# Mutations in a nanobody against Galdieria Pcc1

The nanobody covers a largely nonpolar, helical surface of the transcription factor Pcc1 from Galdieria, together with a short stretch near its C-terminus.

Target sequence: MESESSTWPCYEEHWVPFASPDLALVALKSIQADPELRPNQVKRILSVQDNSLHVQLYAKDERALRMALQSLQQMIYVVQTAITWFSTDYWKTAA

Starting nanobody: QVQLQESGGGLEQPGGSLRLSCATSGVIGYILAMGWYRQAPGKQRELVATFLLPVLELYADFVEGRFTISRDNAKNTVYLQMNGLRPEDTAVYYCHAPILSRATGEPSHYWGQGTQVTVSS

The two are predicted to dock like this:
């Protein structure tokens, strides 16, 4: 896939499935609460489609793209881990 | 050396209000949730309210819209605003945070010491 513009020549797109649209929305809002640290080097567009978080990453160069992807993957892992913990009844009784 | 410290408990009349605070320090890792449990004498600890991640507020059914959880990230503090207090809300309230460690990849559960809330008739 070609880069969209001359400003953002590097591009990646990812779809991350969740058990429901509500959970995908939690993921979206959680990641959006952590603003992009390098907005002149990376543009991050997140949306929910069906049960999936749709991720579009545009970057100035491949290094910026890779770093942004690694950071995003860590945030997705954190969200998935929290959802797994919530899905069990563990949090309902802590004694 | 994660520390959770509650404050704001006390004695209140039915229908009254209290605001609990939980300050955190020493966190290394990712906070998966942060919120409040309570334990009345002779009963198991039960969830009251929690943030799941930074955006999802979850409340136990018995809260019935009377309590509101909020946070101040600059102070690393989570609050529980308790309105419409009832005698059955009498309990020790504990701050709770499962925190995911990079080193292990498994969450560890941290608890505060508790703050007493008493609602008299």

Residues are numbered sequentially along each chain, not by an antibody scheme. At the start, CDR1 lies along the target helix from Q74 to W85, while CDR2 reaches from target K29 and S30 across to V79, A82, W85 and F86. CDR3 meets target Y77, T81 and W85, and the framework touches target W91, A94 and A95.

All structures and outcomes here are computed predictions, not measurements, and real binding may differ. Each mutant is built on and compared with the baseline, the best design up to that point.

## 1. P98L

P98L is predicted to strengthen binding and becomes the baseline. In CDR3, leucine rests against target W85 as proline does, but nearby contacts rearrange. Binder L32 gains target V78 and T81, and binder P107 replaces L100 against T81. Removing proline's backbone constraint may let the loops settle better on the helix.

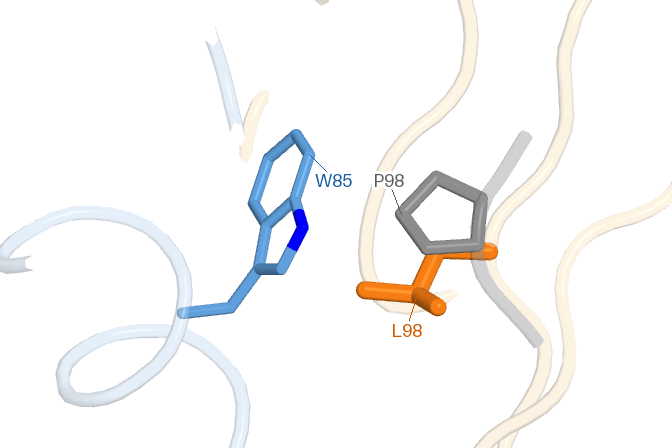
P98L beside target W85, with the old side chain in gray, the new one in orange and the target in blue. Each close-up shows one of several predicted models, with close polar atoms joined by dashes; the description keeps to bonds found in a majority of the models.

## 2. V55I

With V55I, computed binding goes down, and the baseline stays. The larger CDR2 side chain keeps target K29 and adds S30. Binder L56 gains target V26 and binder P107 gains target W85, while framework Y37 loses target A94. These contacts do not readily explain the decline.

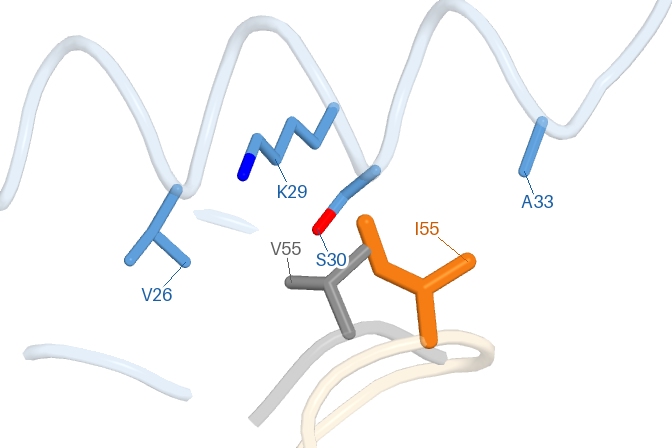
V55I with target V26, K29, S30 and A33.

## 3. A33L+P54G+V55I+L100M

A33L+P54G+V55I+L100M outperforms the baseline in silico, and all four mutations carry forward. In CDR3, the long, flexible M100 keeps target Y77 and V78 and also reaches T81. CDR1 position 33 trades target W85 for a glancing contact with W91. In CDR2, G54 gives up target S30 as I55 picks it up. Binder G105 loses its backbone hydrogen bond to target Y77. No single mutation can be credited, and V55I alone is unfavorable.

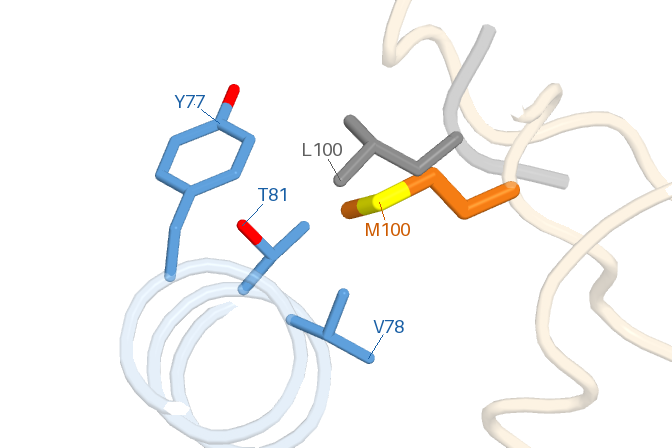
L100M with target Y77, V78 and T81.

## 4. Y30G+L33F+L52H+L98I

Y30G+L33F+L52H+L98I scores far below the baseline and is dropped. The replaced residues meet target V78, W91 (lightly), A82 and W85, respectively, whereas the mutant cannot be placed reliably on Pcc1. Removing an aromatic ring and putting polar histidine on a nonpolar patch are plausible costs, but neither is isolated.

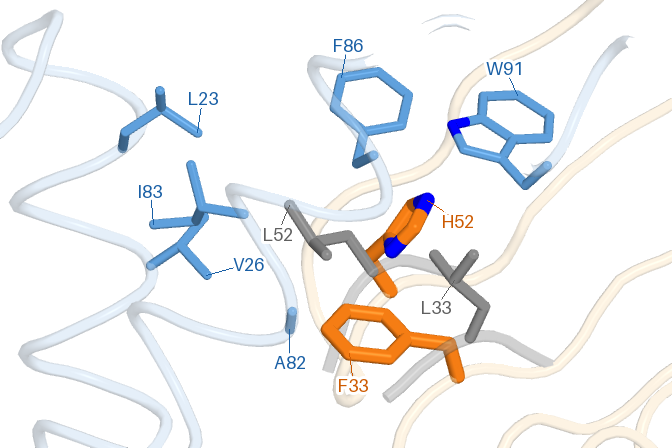
L52H and L33F, overlaid on the baseline pose, with target L23, V26, A82, I83, F86 and W91.

## 5. L58K

Computed binding goes up with L58K, which joins the baseline. Like leucine, this CDR2 lysine lies against target F86. Binder Y30, L33 and T50 gain contacts with target M75, W85 and F86, respectively. Lysine may suit the spot because its hydrocarbon stem can cover an aromatic ring while its charged tip remains available to water or polar groups.

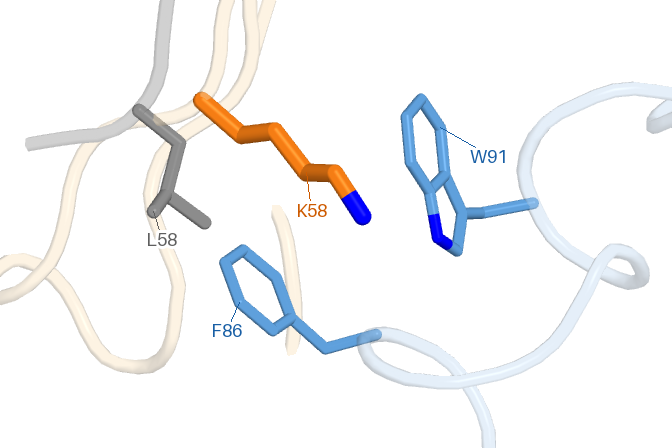
L58K with target F86 and W91.

## 6. L53D

L53D is predicted to weaken binding greatly and is not kept. The CDR2 leucine sits among target V26, V79 and A82, whereas aspartate only grazes V26, K29 and S30. The nanobody shifts, forming a salt bridge from its K58 to target D89 and separating its Y30 from target M75. The likely cause is the cost of burying a charge among nonpolar side chains.

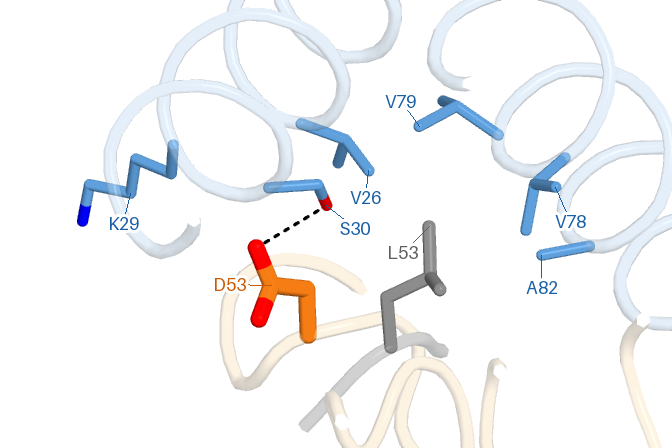
L53D with target V26, K29, S30, V78, V79 and A82.

## 7. L56I

L56I underperforms in silico, so leucine remains. Both isomers touch target V26 and F86 from CDR2, but binder T50 loses its contact with F86. Isoleucine branches closer to the backbone, which may disturb the fit of the loop around that ring.

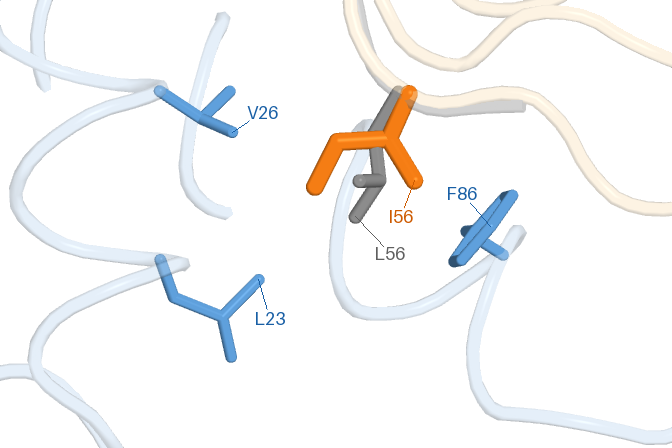
L56I with target L23, V26 and F86.

## 8. G105S

G105S scores about level with the baseline and is not adopted. Glycine and serine at this CDR3 position both just brush target Y77, so the small hydroxyl side chain appears to add nothing.

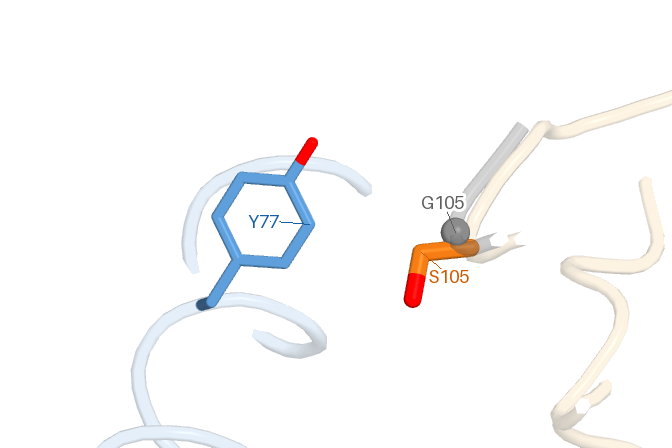
G105S with target Y77.

## 9. M34Q

M34Q leaves computed binding essentially unchanged, and methionine stays. Neither residue at this CDR1 position makes a consistent contact with the target, which probably explains why the polar replacement is tolerated.

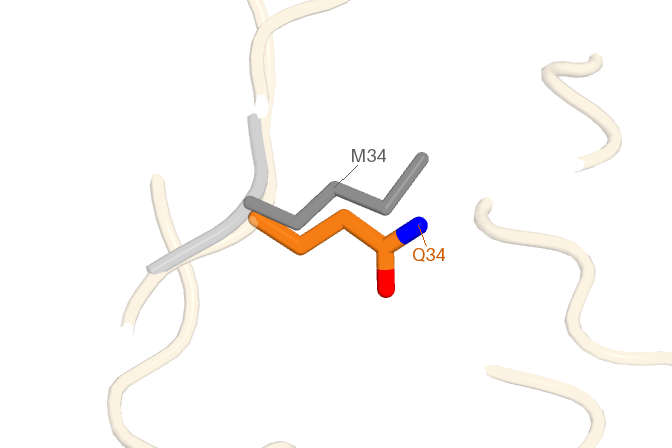
M34Q, with no target residue near enough to show.

## 10. L32W+L52V+L53S+L98Y

The L32W+L52V+L53S+L98Y mutant is expected to be a much weaker binder and is discarded. In the baseline, these leucines cover target V26 and the helix face from V79 to F86. The mutant has no dependable binding orientation. Aromatic rings at 32 and 98 may crowd the helix while smaller residues at 52 and 53 leave gaps, though the effects cannot be separated.

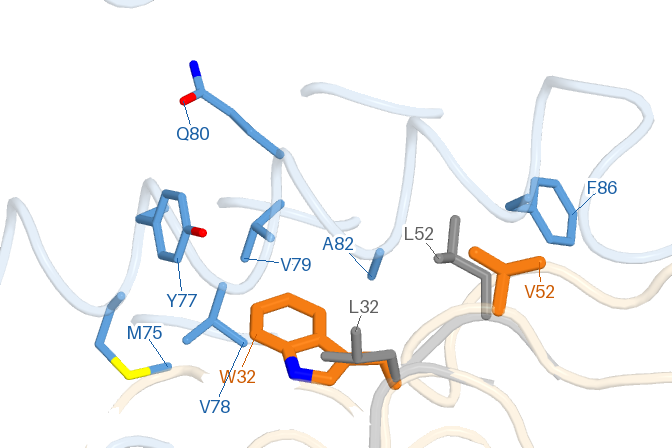
L32W and L52V, overlaid on the baseline pose, with target M75, Y77, V78, V79, Q80, A82 and F86.

## 11. I55F

I55F performs on a par with the baseline in silico, and isoleucine is retained. Phenylalanine keeps target V26 and K29 and adds S30. This partly polar edge of the site seems to accept a ring without rewarding it.

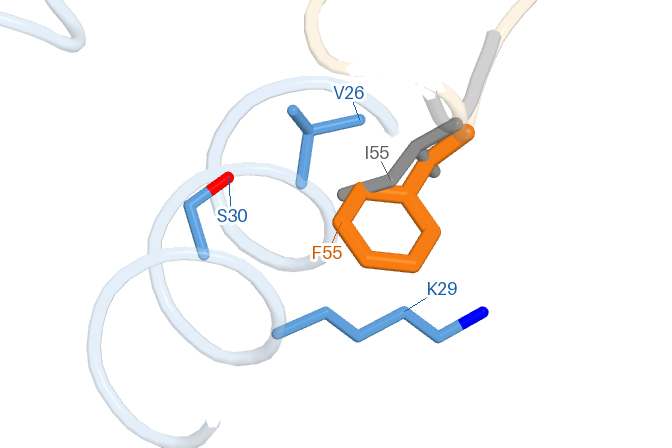
I55F with target V26, K29 and S30.

## 12. L32I

Computed binding goes down sharply with L32I, which is rejected. The CDR1 residue keeps target A82 but loses T81. Binder L33, T50 and L52 also lose target W85, F86 and V26, respectively. Because the two isomers share size and nonpolar character, the result suggests that shape at position 32 supports packing across both CDR1 and CDR2.

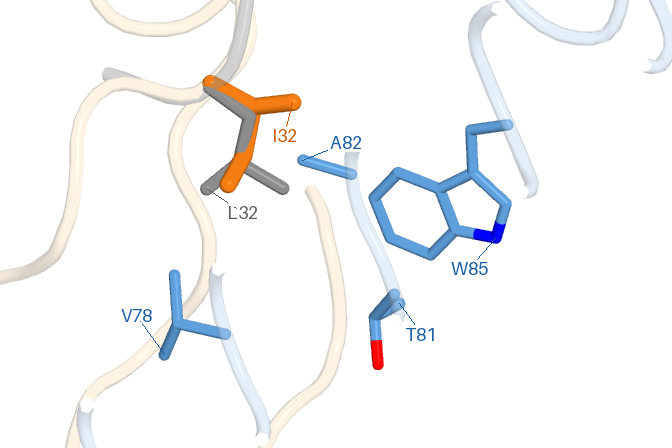
L32I with target V78, T81, A82 and W85.

## 13. G105L

G105L scores above the baseline and replaces it. Where glycine hardly reaches target Y77, leucine lies against both Y77 and Q74. Given the neutral result with serine, the benefit probably comes from a nonpolar side chain large enough to span the gap between CDR3 and the helix.

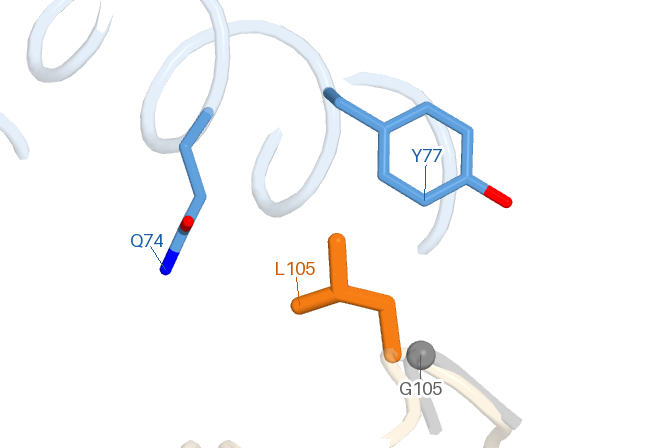
G105L with target Q74 and Y77.

## 14. K58I

K58I underperforms by a wide margin in silico, so lysine stays. In the current baseline, K58 both touches target F86 and donates a hydrogen bond to its backbone. Isoleucine keeps the touch but cannot form the bond. Binder Y30, L32 and L33 also lose target M75, T81 and W85, despite gains at target S30 and W85 by binder I55 and P107. Lysine's advantage over both leucine and isoleucine points to a role for its reach and amino group.

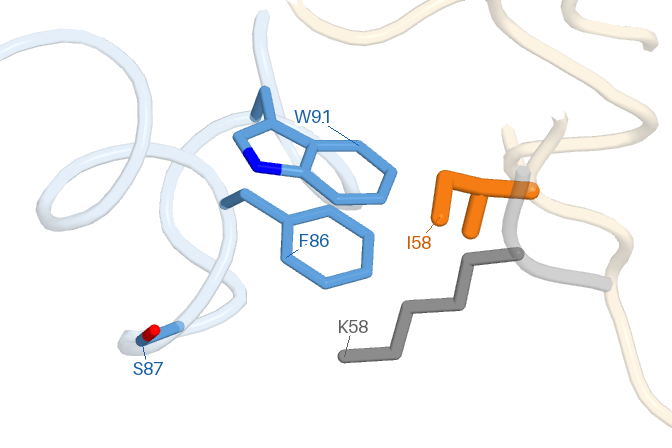
K58I with target F86, S87 and W91.

## 15. M34V+G54P+M100L+L105G

M34V+G54P+M100L+L105G is predicted to weaken binding severely and is set aside. In the baseline, M100 and L105 together cover target Q74, Y77, V78 and T81, while binder M34 and G54 have no lasting target contact. The mutant's placement is too uncertain to assign contacts. Reduced CDR3 coverage and altered loop shape could both contribute.

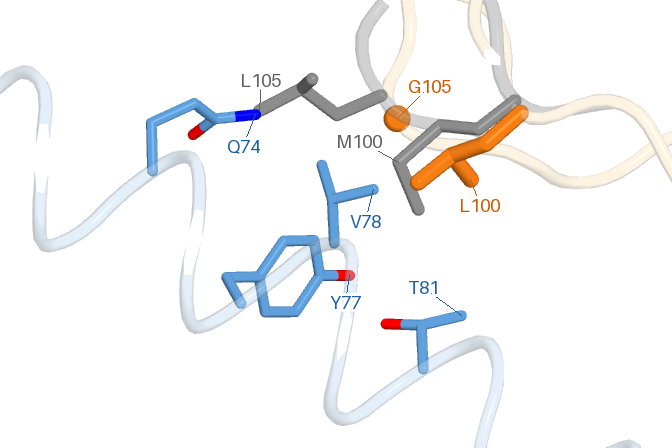
M100L and L105G with target Q74, Y77, V78 and T81.

## 16. Y30V+L32R+K58G+L98I

With Y30V+L32R+K58G+L98I, computed binding goes down steeply, and the baseline stands. No trustworthy complex emerges. The mutations remove the side chains that hydrogen-bond to target Q74 (binder Y30) and the F86 backbone (binder K58). They also put a charge beside target T81 and A82 and change the branching next to W85. Any of these could be responsible.

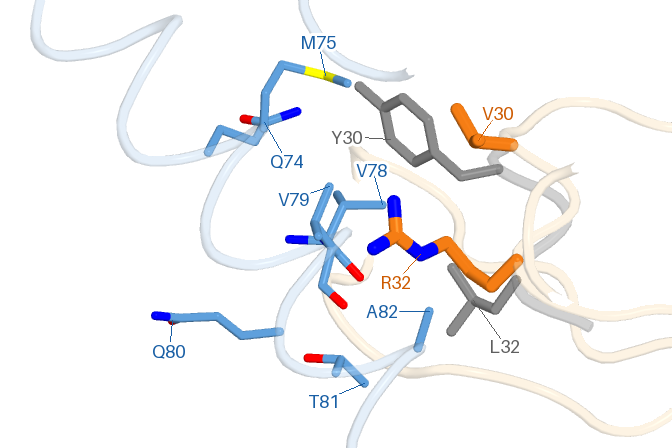
L32R and Y30V, overlaid on the baseline pose, with target Q74, M75 and V78 through A82.

## 17. L32Q

The L32Q mutant is expected to be a weaker binder and is not kept. Leucine contacts target T81 and A82. Glutamine touches target V78 and A82 and hydrogen-bonds to T81 and the V78 backbone, while framework W111 gains target A95. The new bonds may not repay the cost of stripping water from the amide.

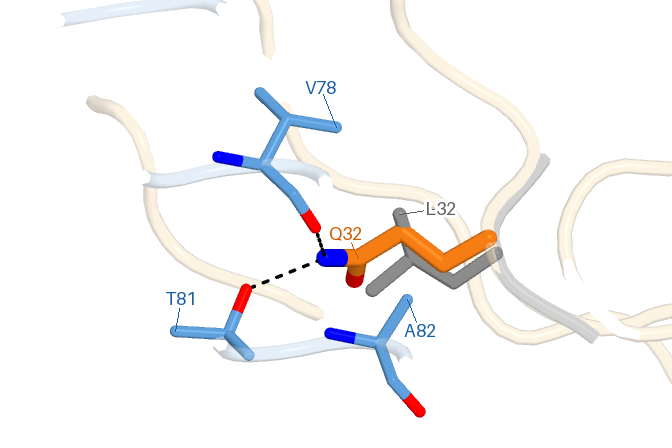
L32Q with target V78, T81 and A82.

## 18. I99V+M100L+A103T+L105G

I99V+M100L+A103T+L105G scores below the baseline and is dropped. Binder positions 99 and 103 make no regular target contact before or after. Position 100 loses target T81, position 105 loses target Q74 and only skims Y77, and binder Y30 loses its hydrogen bond to Q74. The decline fits the earlier benefit of G105L alone, although the other mutations may contribute.

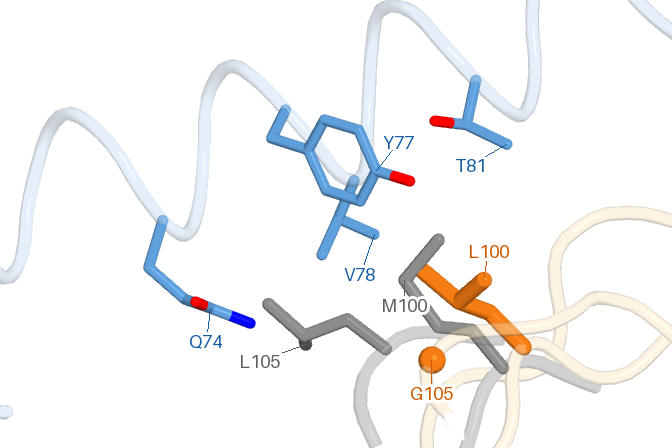
M100L and L105G beside target Q74, Y77, V78 and T81.

## 19. L105F

L105F is predicted to leave binding about the same, so leucine remains. Phenylalanine keeps target Q74 and Y77 and adds V78, but the hydrogen bond from binder Y30 to Q74 disappears. The gain and loss may roughly cancel.

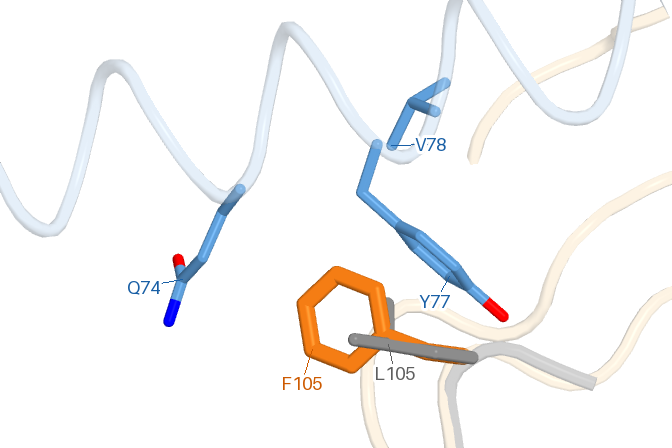
L105F with target Q74, Y77 and V78.

## The final design and what the predictions favor

The best design overall is mutant 13, which carries A33L+P54G+V55I+L58K+P98L+L100M+G105L and is expected to be a far stronger binder than the starting nanobody.

Final sequence: QVQLQESGGGLEQPGGSLRLSCATSGVIGYILLMGWYRQAPGKQRELVATFLLGILEKYADFVEGRFTISRDNAKNTVYLQMNGLRPEDTAVYYCHALIMSRATLEPSHYWGQGTQVTVSS

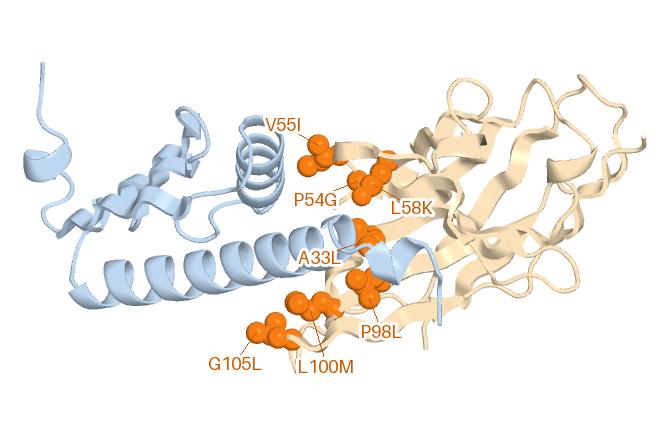
The final complex, with Pcc1 in pale blue, the nanobody in pale orange and side chains that differ from the start as orange spheres.

The predictions favor closely fitted nonpolar side chains along the target helix from Q74 to F86 and on neighboring V26. In the confidently modelled final interface, binder L32, L52 and L53 surround target A82, and binder L56 bridges target V26 and F86. Binder L33, L98 and H109 cover target W85, while framework Y37 and L47 meet target W91. Single mutations support leucine at binder positions 32, 53, 56 and 98.

Around this core, the predictions favor lysine at binder position 58, where it can reach the target F86 backbone, and leucine or phenylalanine at 105, against target Q74 and Y77. Binder Y30 and M100 also line the helix, though neither is tested alone.

The changes to avoid are aspartate at binder position 53, glutamine at 32, isoleucine at 32, 56 or 58, and a return to glycine at 105. Replacing several core residues at once also fares poorly. Extra contacts or hydrogen bonds do not by themselves raise computed binding, which appears to depend more on matching the shape and polarity of each patch.